The target was the large ribosomal subunit protein mL53 from Ustilaginales, or one domain of it: MSLPASSLRQITSVHLSFAPLSSSQSARSLRLFLARLPARPPAAGMDLPEIKATTVSRDQDQCITVTYRNKQTLQFDEKAVRVGIADLVRKIEAPAKALKLKEEGL

The starting binder was a nanobody of 118 residues: EVQLVESGGGLVQPGGSLTLSCAASGFTFSDSMMAWYRQAPGKKRELVAGILNVRVGYYMDSVKGRFTISRDNAKNSVYLQMNSLRAEDTAVYYCAAGPIESDSFRYWGQGTLVTVSS

Backbone model:
Amino acid sequence: MSLPASSLRQITSVHLSFAPLSSSQSARSLRLFLARLPARPPAAGMDLPEIKATTVSRDQDQCITVTYRNKQTLQFDEKAVRVGIADLVRKIEAPAKALKLKEEGL
Amino acid sequence: EVQLVESGGGLVQPGGSLTLSCAASGFTFSDSMMAWYRQAPGKKRELVAGILNVRVGYYMDSVKGRFTISRDNAKNSVYLQMNSLRAEDTAVYYCAAGPIESDSFRYWGQGTLVTVSS
């Protein structure tokens, strides 16, 4: 599961802090999310978000921080990312979908 | 047969730069996470940097801002650009690979020595 192009358009940055040596569900989902971000823009003229990854040693310090086009920044802590990759994508995508609907209504 | 072969190690002055390369064969490179580890004499092998796709690397604090990891899936290769080298970067550097969904790196190279000395 990966973010569709329509959701990527609404995201300006993704900053991950993950425990790269951990076998926890949160560590696995963050690693998979990072690995599944596109290397190239999926559409012509589209900018990709700024992506940064840092490491932590403890599972509880893991998080993902997402900034959207409206400058809203949401941090999903370890408990919020203790889900499968599909659910993580849905959580991150939800504000992007809301922004897309607002743009189309304007 | 899986092989990881490091190259590019050598002697360099403090503040200098060096590029390490790792050529991979015998597994599906594009489906793999890749990393660089290092081991200084008398110390444990430690993670330096890793990469999960061609765009994004991650780094331990000791090298952040100075080292850049990259990969070329067409050449089955991973690279480590090391800038602003310090004496404490002296170590044998190892290339490591594992399945992207794995907890651990399964395959290891034999290492390449980097010495940072006046």
């Amino acid at each position: 599961m990966s973010l569709p192009a329509s959701s990527l358009r609404q995201i300006t940055s993704v900053h991950l802090s993950f425990a790269p040596l951990s076998s926890s569900q949160s560590a696995r989902s963050l690693r998979l999310f990072l690995a599944r971000l596109p290397a190239r823009p999926p559409a012509a003229g589209m900018d990709l978000p700024e992506i940064k990854a840092t490491t932590v040693s403890r599972d509880q310090d893991q998080c993902i921080t997402v900034t959207y086009r409206n400058k809203q920044t949401l941090q999903f802590d370890e408990k919020a990312v203790r889900v499968g990759i599909a659910d993580l994508v849905r959580k991150i995508e939800a504000p992007a979908k809301a922004l897309k609907l607002k743009e189309e209504g304007l | 047969e899986v092989q990881l072969v490091e190259s590019g190690g050598g002697l360099v002055q403090p503040g200098g730069s060096l590029t390490l390369s790792c050529a991979a064969s015998g597994f599906t490179f594009s489906d793999s996470m890749m990393a660089w580890y290092r081991q200084a004499p008398g110390k444990k092998r430690e993670l330096v940097a890793g990469i999960l796709n061609v765009r994004v690397g991650y780094y331990m604090d000791s090298v952040k801002g100075r080292f850049t990891i990259s990969r070329d899936n067409a050449k089955n290769s991973v690279y480590l650009q090391m800038n602003s080298l310090r004496a404490e970067d002296t170590a044998v550097y190892y290339c490591a690979a594992g399945p992207i969904e794995s907890d651990s790196f399964r395959y290891w190279g034999q290492g390449t020595l980097v010495t940072v000395s006046s």

Residues are numbered sequentially along each chain, without an antibody numbering scheme. All structures and effects on binding were computed, so they are plausible estimates and not measurements.

The site on the target comprised a loop at P20–S23, a helix bearing R28, R31, L32, L34 and A35, the loop beyond it, and strands bearing F18 and I51–T55. In the starting model, the binder's CDR2 spanned the strands and the end of the helix, while its CDR3 met the helix and target S23. Framework residues L47 and M60 rested against target P20 and T55, respectively.

## Round 1: Y58→H and S104→P

Together, Y58→H and S104→P appeared detrimental to predicted binding, and the starting sequence remained the working design. Binder Y58 in CDR2 had lain against target F18, P20 and T55, whereas S104 in CDR3 had no consistent partner. The variant could not be placed reliably on the target. Loss of the tyrosine contacts was a plausible cause, although the proline might also have distorted CDR3.

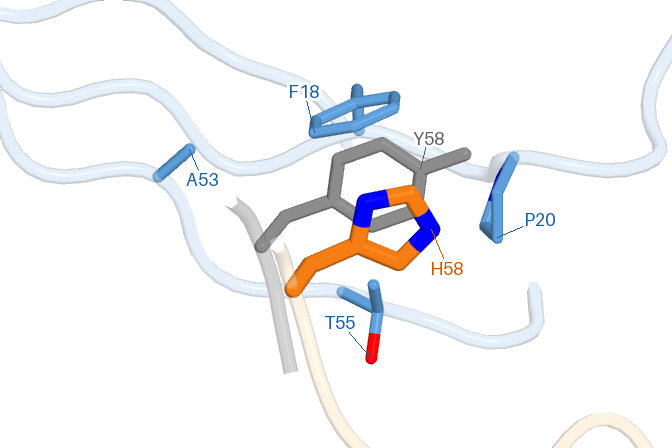
Y58→H beside target F18, P20, A53 and T55, with the old side chain in gray, the new one in orange and target residues in blue. Dashes in these pictures mark polar contacts in a single prediction; some don't hold up in repeat predictions, and the text doesn't count them.

## Round 2: R55→I and Y58→I

The form with R55→I and Y58→I was predicted to grip the target less tightly than the working design. Binder R55 in CDR2 had no stable contact at this stage, and the variant's position was too uncertain to assign new ones. Isoleucine lacks the flat ring that Y58 presented to target F18, P20 and T55, but the two substitutions could not be judged separately.

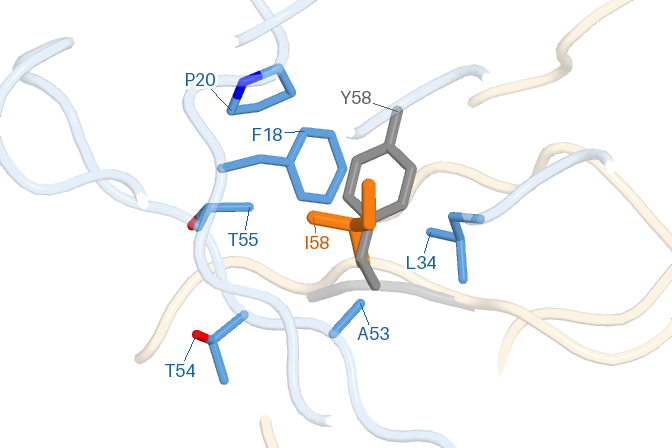
Y58→I near target F18, P20 and T55, with the variant superimposed on the earlier design's pose.

## Round 3: G57→I and E101→W

Carrying G57→I and E101→W, the nanobody was expected to bind more weakly than the working design. Binder G57 in CDR2 had only grazed target A53, while E101 in CDR3 had made a backbone hydrogen bond to target R28 and a salt bridge with target R36. No dependable arrangement emerged for the variant. Added bulk at either position, or the lost charge, could have been responsible.

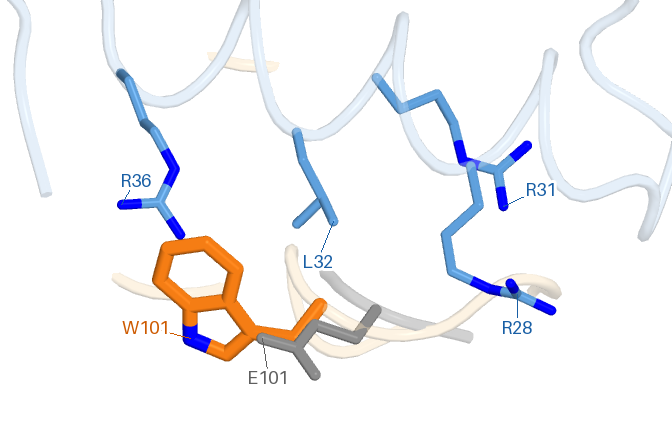
E101→W beside target R28, R31, L32 and R36.

## Round 4: D103→P

D103→P appeared highly beneficial to predicted binding and entered the working design. The aspartate in CDR3 had touched only target S23, whereas proline lay against L21, S22, S23 and R31. Nearby, binder I100 gained contact with target L32 and binder E101 with target R28, and a backbone hydrogen bond to target R31 passed from binder S102 to E101. Proline's compact ring restricts the backbone, so it probably both fitted the target loop and steadied CDR3.

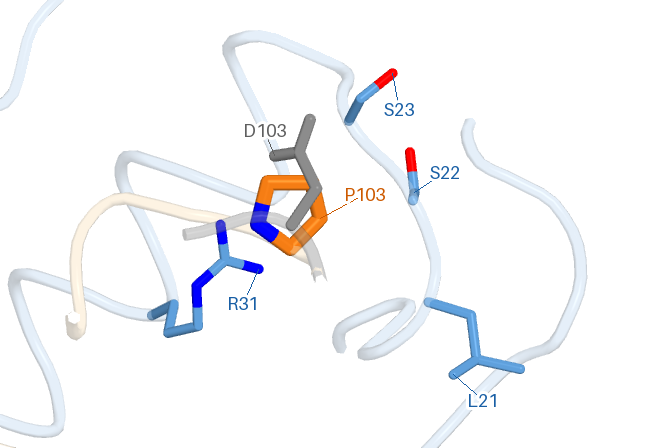
D103→P beside target L21, S22, S23 and R31.

## Round 5: Y58→L

The Y58→L form was computed to hold the target far less tightly than the new working design. The tyrosine had bridged target F18, P20 and T55, and with leucine no reliable complex was obtained. This single substitution suggested that hydrophobicity alone was insufficient, and that the patch favored a broad aromatic side chain.

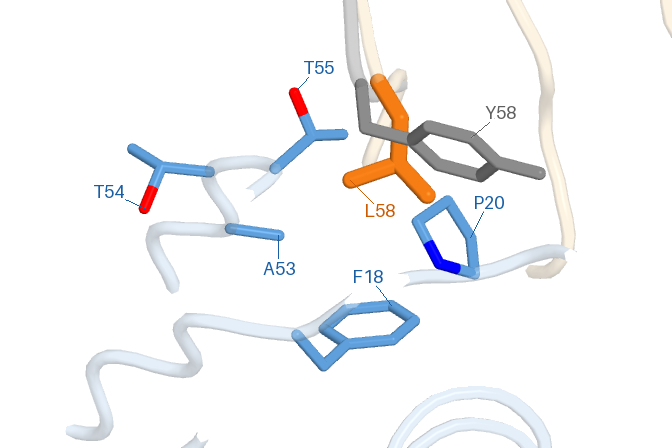
Y58→L near target F18, P20 and T55.

## Round 6: M33→E

With M33→E, the nanobody was predicted to be a stronger binder, and the substitution was kept. Methionine in CDR1 had merely brushed target R31, whereas glutamate formed a salt bridge with it. Pairing the arginine with an opposite charge probably accounted for the gain. The backbone hydrogen bond to target R31 also returned from binder E101 to S102.

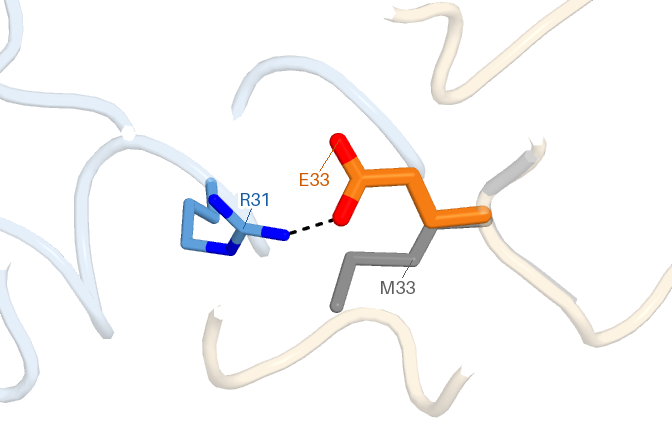
M33→E beside target R31.

## Round 7: E101→G

E101→G appeared unfavorable for modelled binding and was not retained. In the working design, binder E101 lay against target R28 and L32, but glycine made only glancing contact with R28 and R31. Binder I100 and S102 also lost their backbone hydrogen bonds to target R31. Removing the side chain probably cost contact surface and loosened this stretch of CDR3.

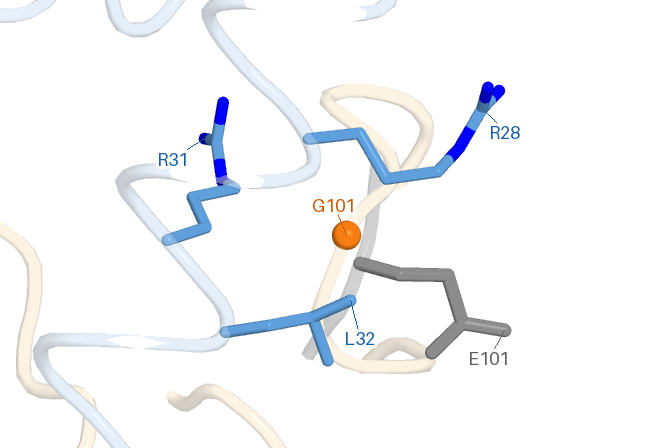
E101→G beside target R28, R31 and L32.

## Round 8: Y59→N

The Y59→N form was predicted to grip about as tightly as the working design, which stayed unchanged. Both residues at this CDR2 position made a backbone hydrogen bond to target T55, and the variant added a contact between binder M60 and target P20. An interaction made through the main chain would explain why the side chain could change with little effect.

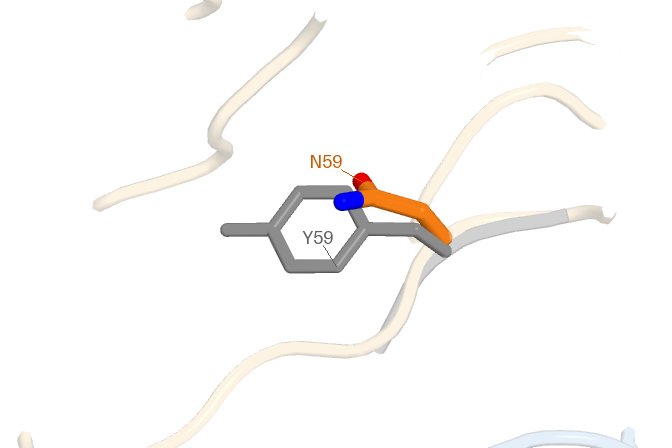
Y59→N, with no target residue near enough to be drawn.

## Round 9: P103→S

Carrying P103→S, the nanobody was expected to be a weaker binder than the working design. Proline had covered target L21, S22 and S23, whereas serine touched only L21 and formed a hydrogen bond to its backbone. The new bond apparently did not repay the loss of the ring's wider contact and rigidity.

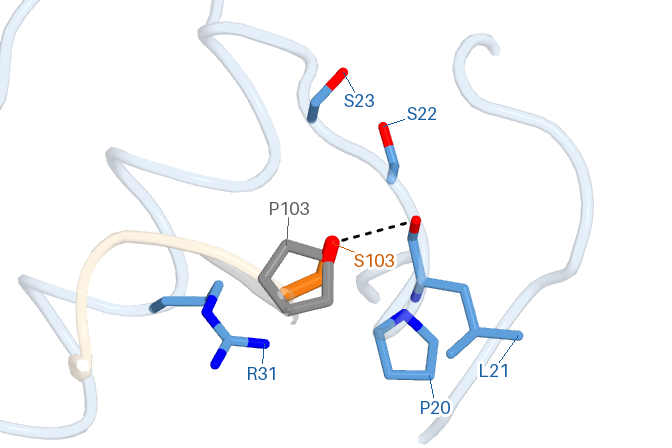
P103→S beside target P20–S23 and R31.

## Round 10: S102→R and P103→S

The combination of S102→R and P103→S appeared detrimental to computed binding. Arginine preserved the backbone hydrogen bond from binder position 102 to target R31. Serine at 103 touched target L21 and bonded to the backbone of P20, but again left S22 and S23 uncovered. Whatever the arginine contributed, it did not make up for the proline.

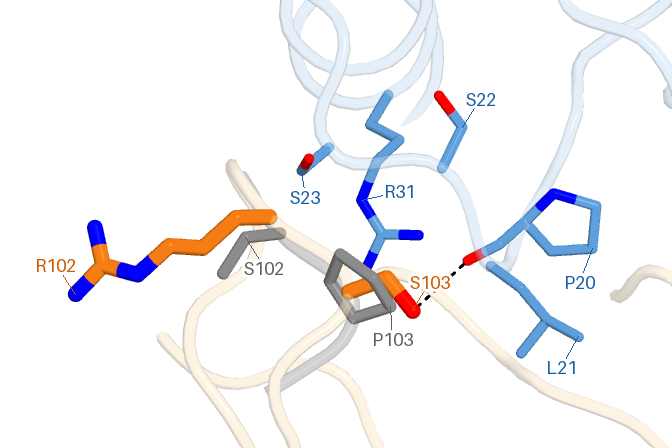
S102→R and P103→S beside target P20–S23 and R31.

## Round 11: R55→L and P103→Q

The form bearing R55→L and P103→Q was modelled as gripping far less tightly. In the working design, binder R55 now lay along target A39, L48 and I51 and made a hydrogen bond to the backbone of P49; leucine scarcely reached A39. Glutamine at binder position 103 bonded to the backbone of target P20 and touched P20, L21 and R31, giving up S22 and S23.

Binder N53 also lost its hydrogen bond to target L34, and binder I100 its contact with target L32. Both CDR2 and CDR3 were therefore disturbed, and the cost could not be assigned to either substitution alone.

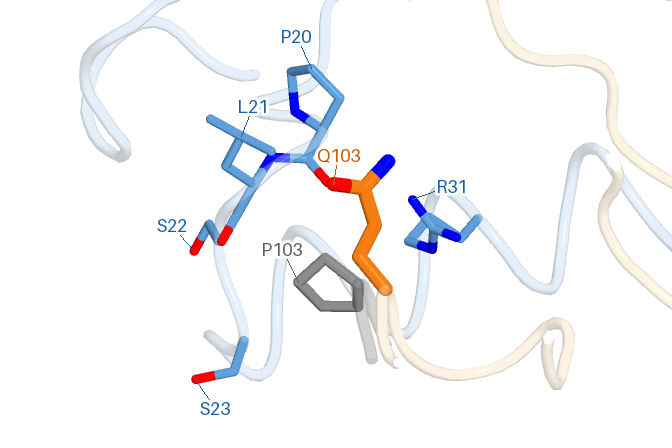
P103→Q beside target P20–S23 and R31.

## Round 12: Y58→T

With Y58→T, the nanobody was predicted to bind much more weakly than the working design. Threonine still met target F18 and T55 but no longer reached P20. Contacts of binder L47 with target P20 and binder R55 with target L48 also disappeared, as did the backbone hydrogen bond from binder Y59 to target T55. The large tyrosine ring thus seemed to help seat the surrounding residues.

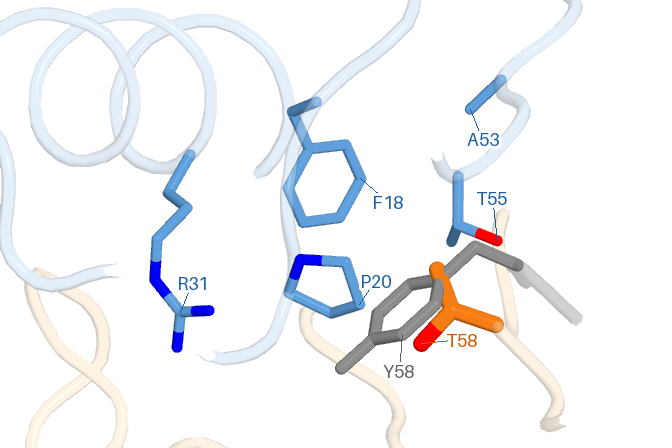
Y58→T near target F18, P20 and T55.

## Round 13: I100→E

I100→E appeared severely detrimental to predicted binding. Binder I100 in CDR3 had rested on target L32 and A35 and made a backbone hydrogen bond to R31. The variant could not be positioned with any certainty. A charged group was probably ill suited to this nonpolar patch of the helix, despite the arginines nearby.

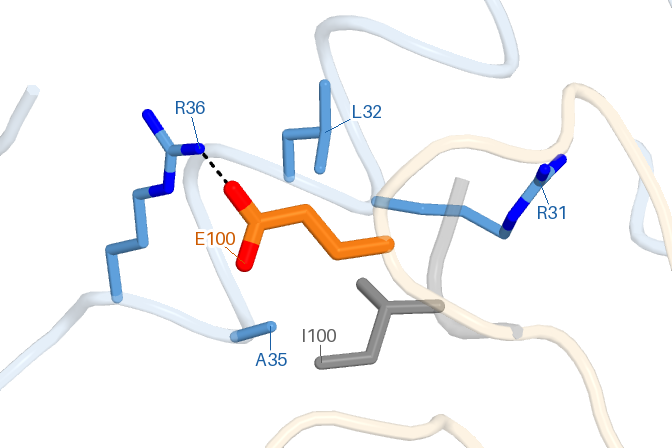
I100→E beside target R31, L32, A35 and R36.

## Round 14: P103→I

The P103→I form was expected to hold the target far less tightly than the working design. Isoleucine met target P20 and L21 in place of proline's L21, S22 and S23, and an added hydrogen bond from binder N53 to the backbone of target A35 did not compensate. Since polar and nonpolar replacements both fell short, proline's advantage probably lay in its shape and backbone constraint.

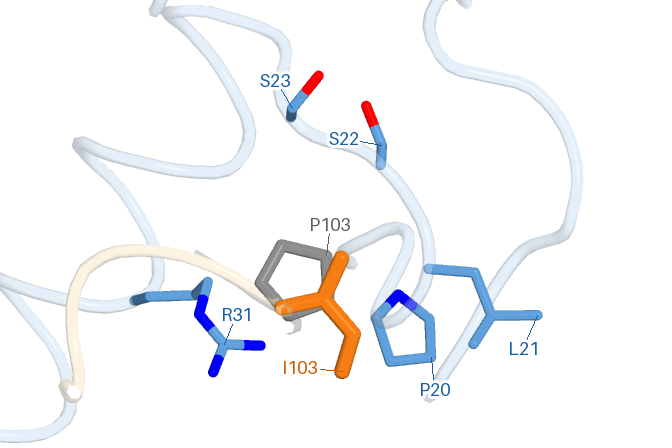
P103→I beside target P20–S23 and R31.

## Round 15: N53→V

Carrying N53→V, the nanobody was computed to be a far weaker binder. Binder N53 in CDR2 had made a hydrogen bond to the backbone of target L34, and the variant gave no trustworthy binding geometry. Valine's side chain cannot form hydrogen bonds, so the substitution probably removed a polar anchor at the end of the helix.

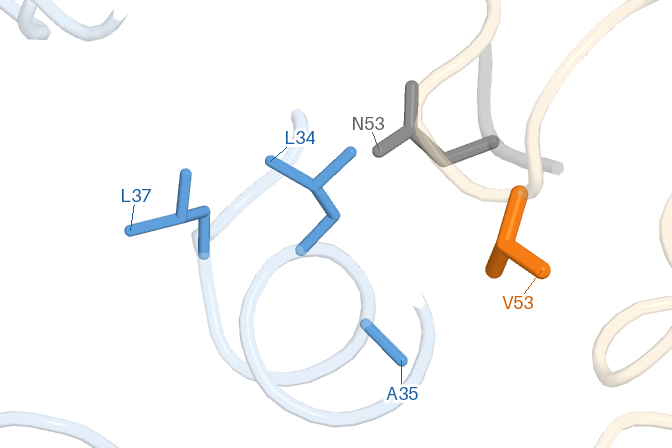
N53→V beside target L34, A35 and L37.

## Round 16: L52→I and Y59→F

Together, L52→I and Y59→F appeared beneficial to predicted binding, and both entered the working design. Isoleucine kept leucine's contacts with target R31, L34 and A35, and phenylalanine kept the backbone hydrogen bond to target T55. Binder N53 gained contact with target L34, and binder V56 with target K52 and A53. Against this, binder I100 lost contact with target L32, and binder S102 its backbone bond to target R31. CDR2 may have settled more closely, but the contacts did not clearly explain the gain, and neither substitution was tested alone.

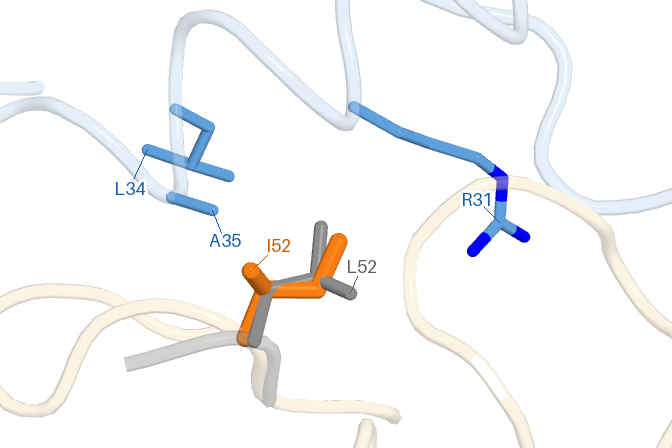
L52→I beside target R31, L34 and A35.

## The resulting design

The best design of the series carried M33→E, L52→I, Y59→F and D103→P, and was predicted to bind far better than the starting nanobody: EVQLVESGGGLVQPGGSLTLSCAASGFTFSDSEMAWYRQAPGKKRELVAGIINVRVGYFMDSVKGRFTISRDNAKNSVYLQMNSLRAEDTAVYYCAAGPIESPSFRYWGQGTLVTVSS

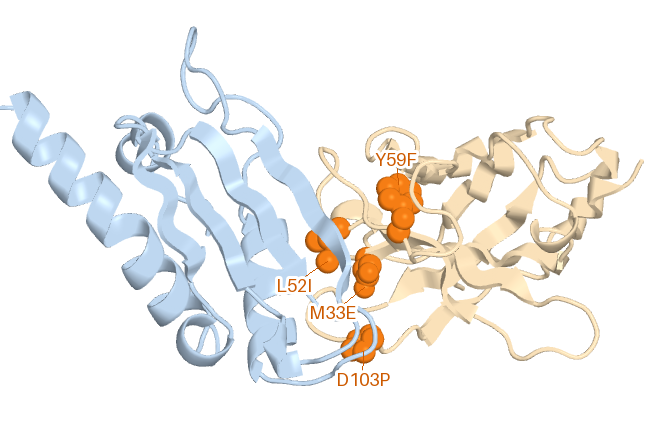
The whole final complex, with the target in pale blue, the binder in pale orange and side chains that differ from the start as orange spheres.

The predictions favored a binder that engaged the target's loop, helix and strands together. In CDR3, they favored proline at 103 against target L21–S23, nonpolar I100 against the helix near target A35, and glutamate over glycine at 101 beside target R28 and L32. In CDR1, they favored an acidic residue at 33 opposite target R31.

In CDR2, the preferred residues were the large aromatic Y58 over target F18, P20 and T55, and the hydrogen-bonding N53 at the backbone of target L34. Binder I52 and F59 were supported only as a pair, and position 59 also tolerated asparagine. Binder R55 made broad contacts, though its contribution was never isolated. The predictions argued against smaller side chains at binder position 58, a negative charge at 100, valine at 53, and every alternative to proline tried at 103.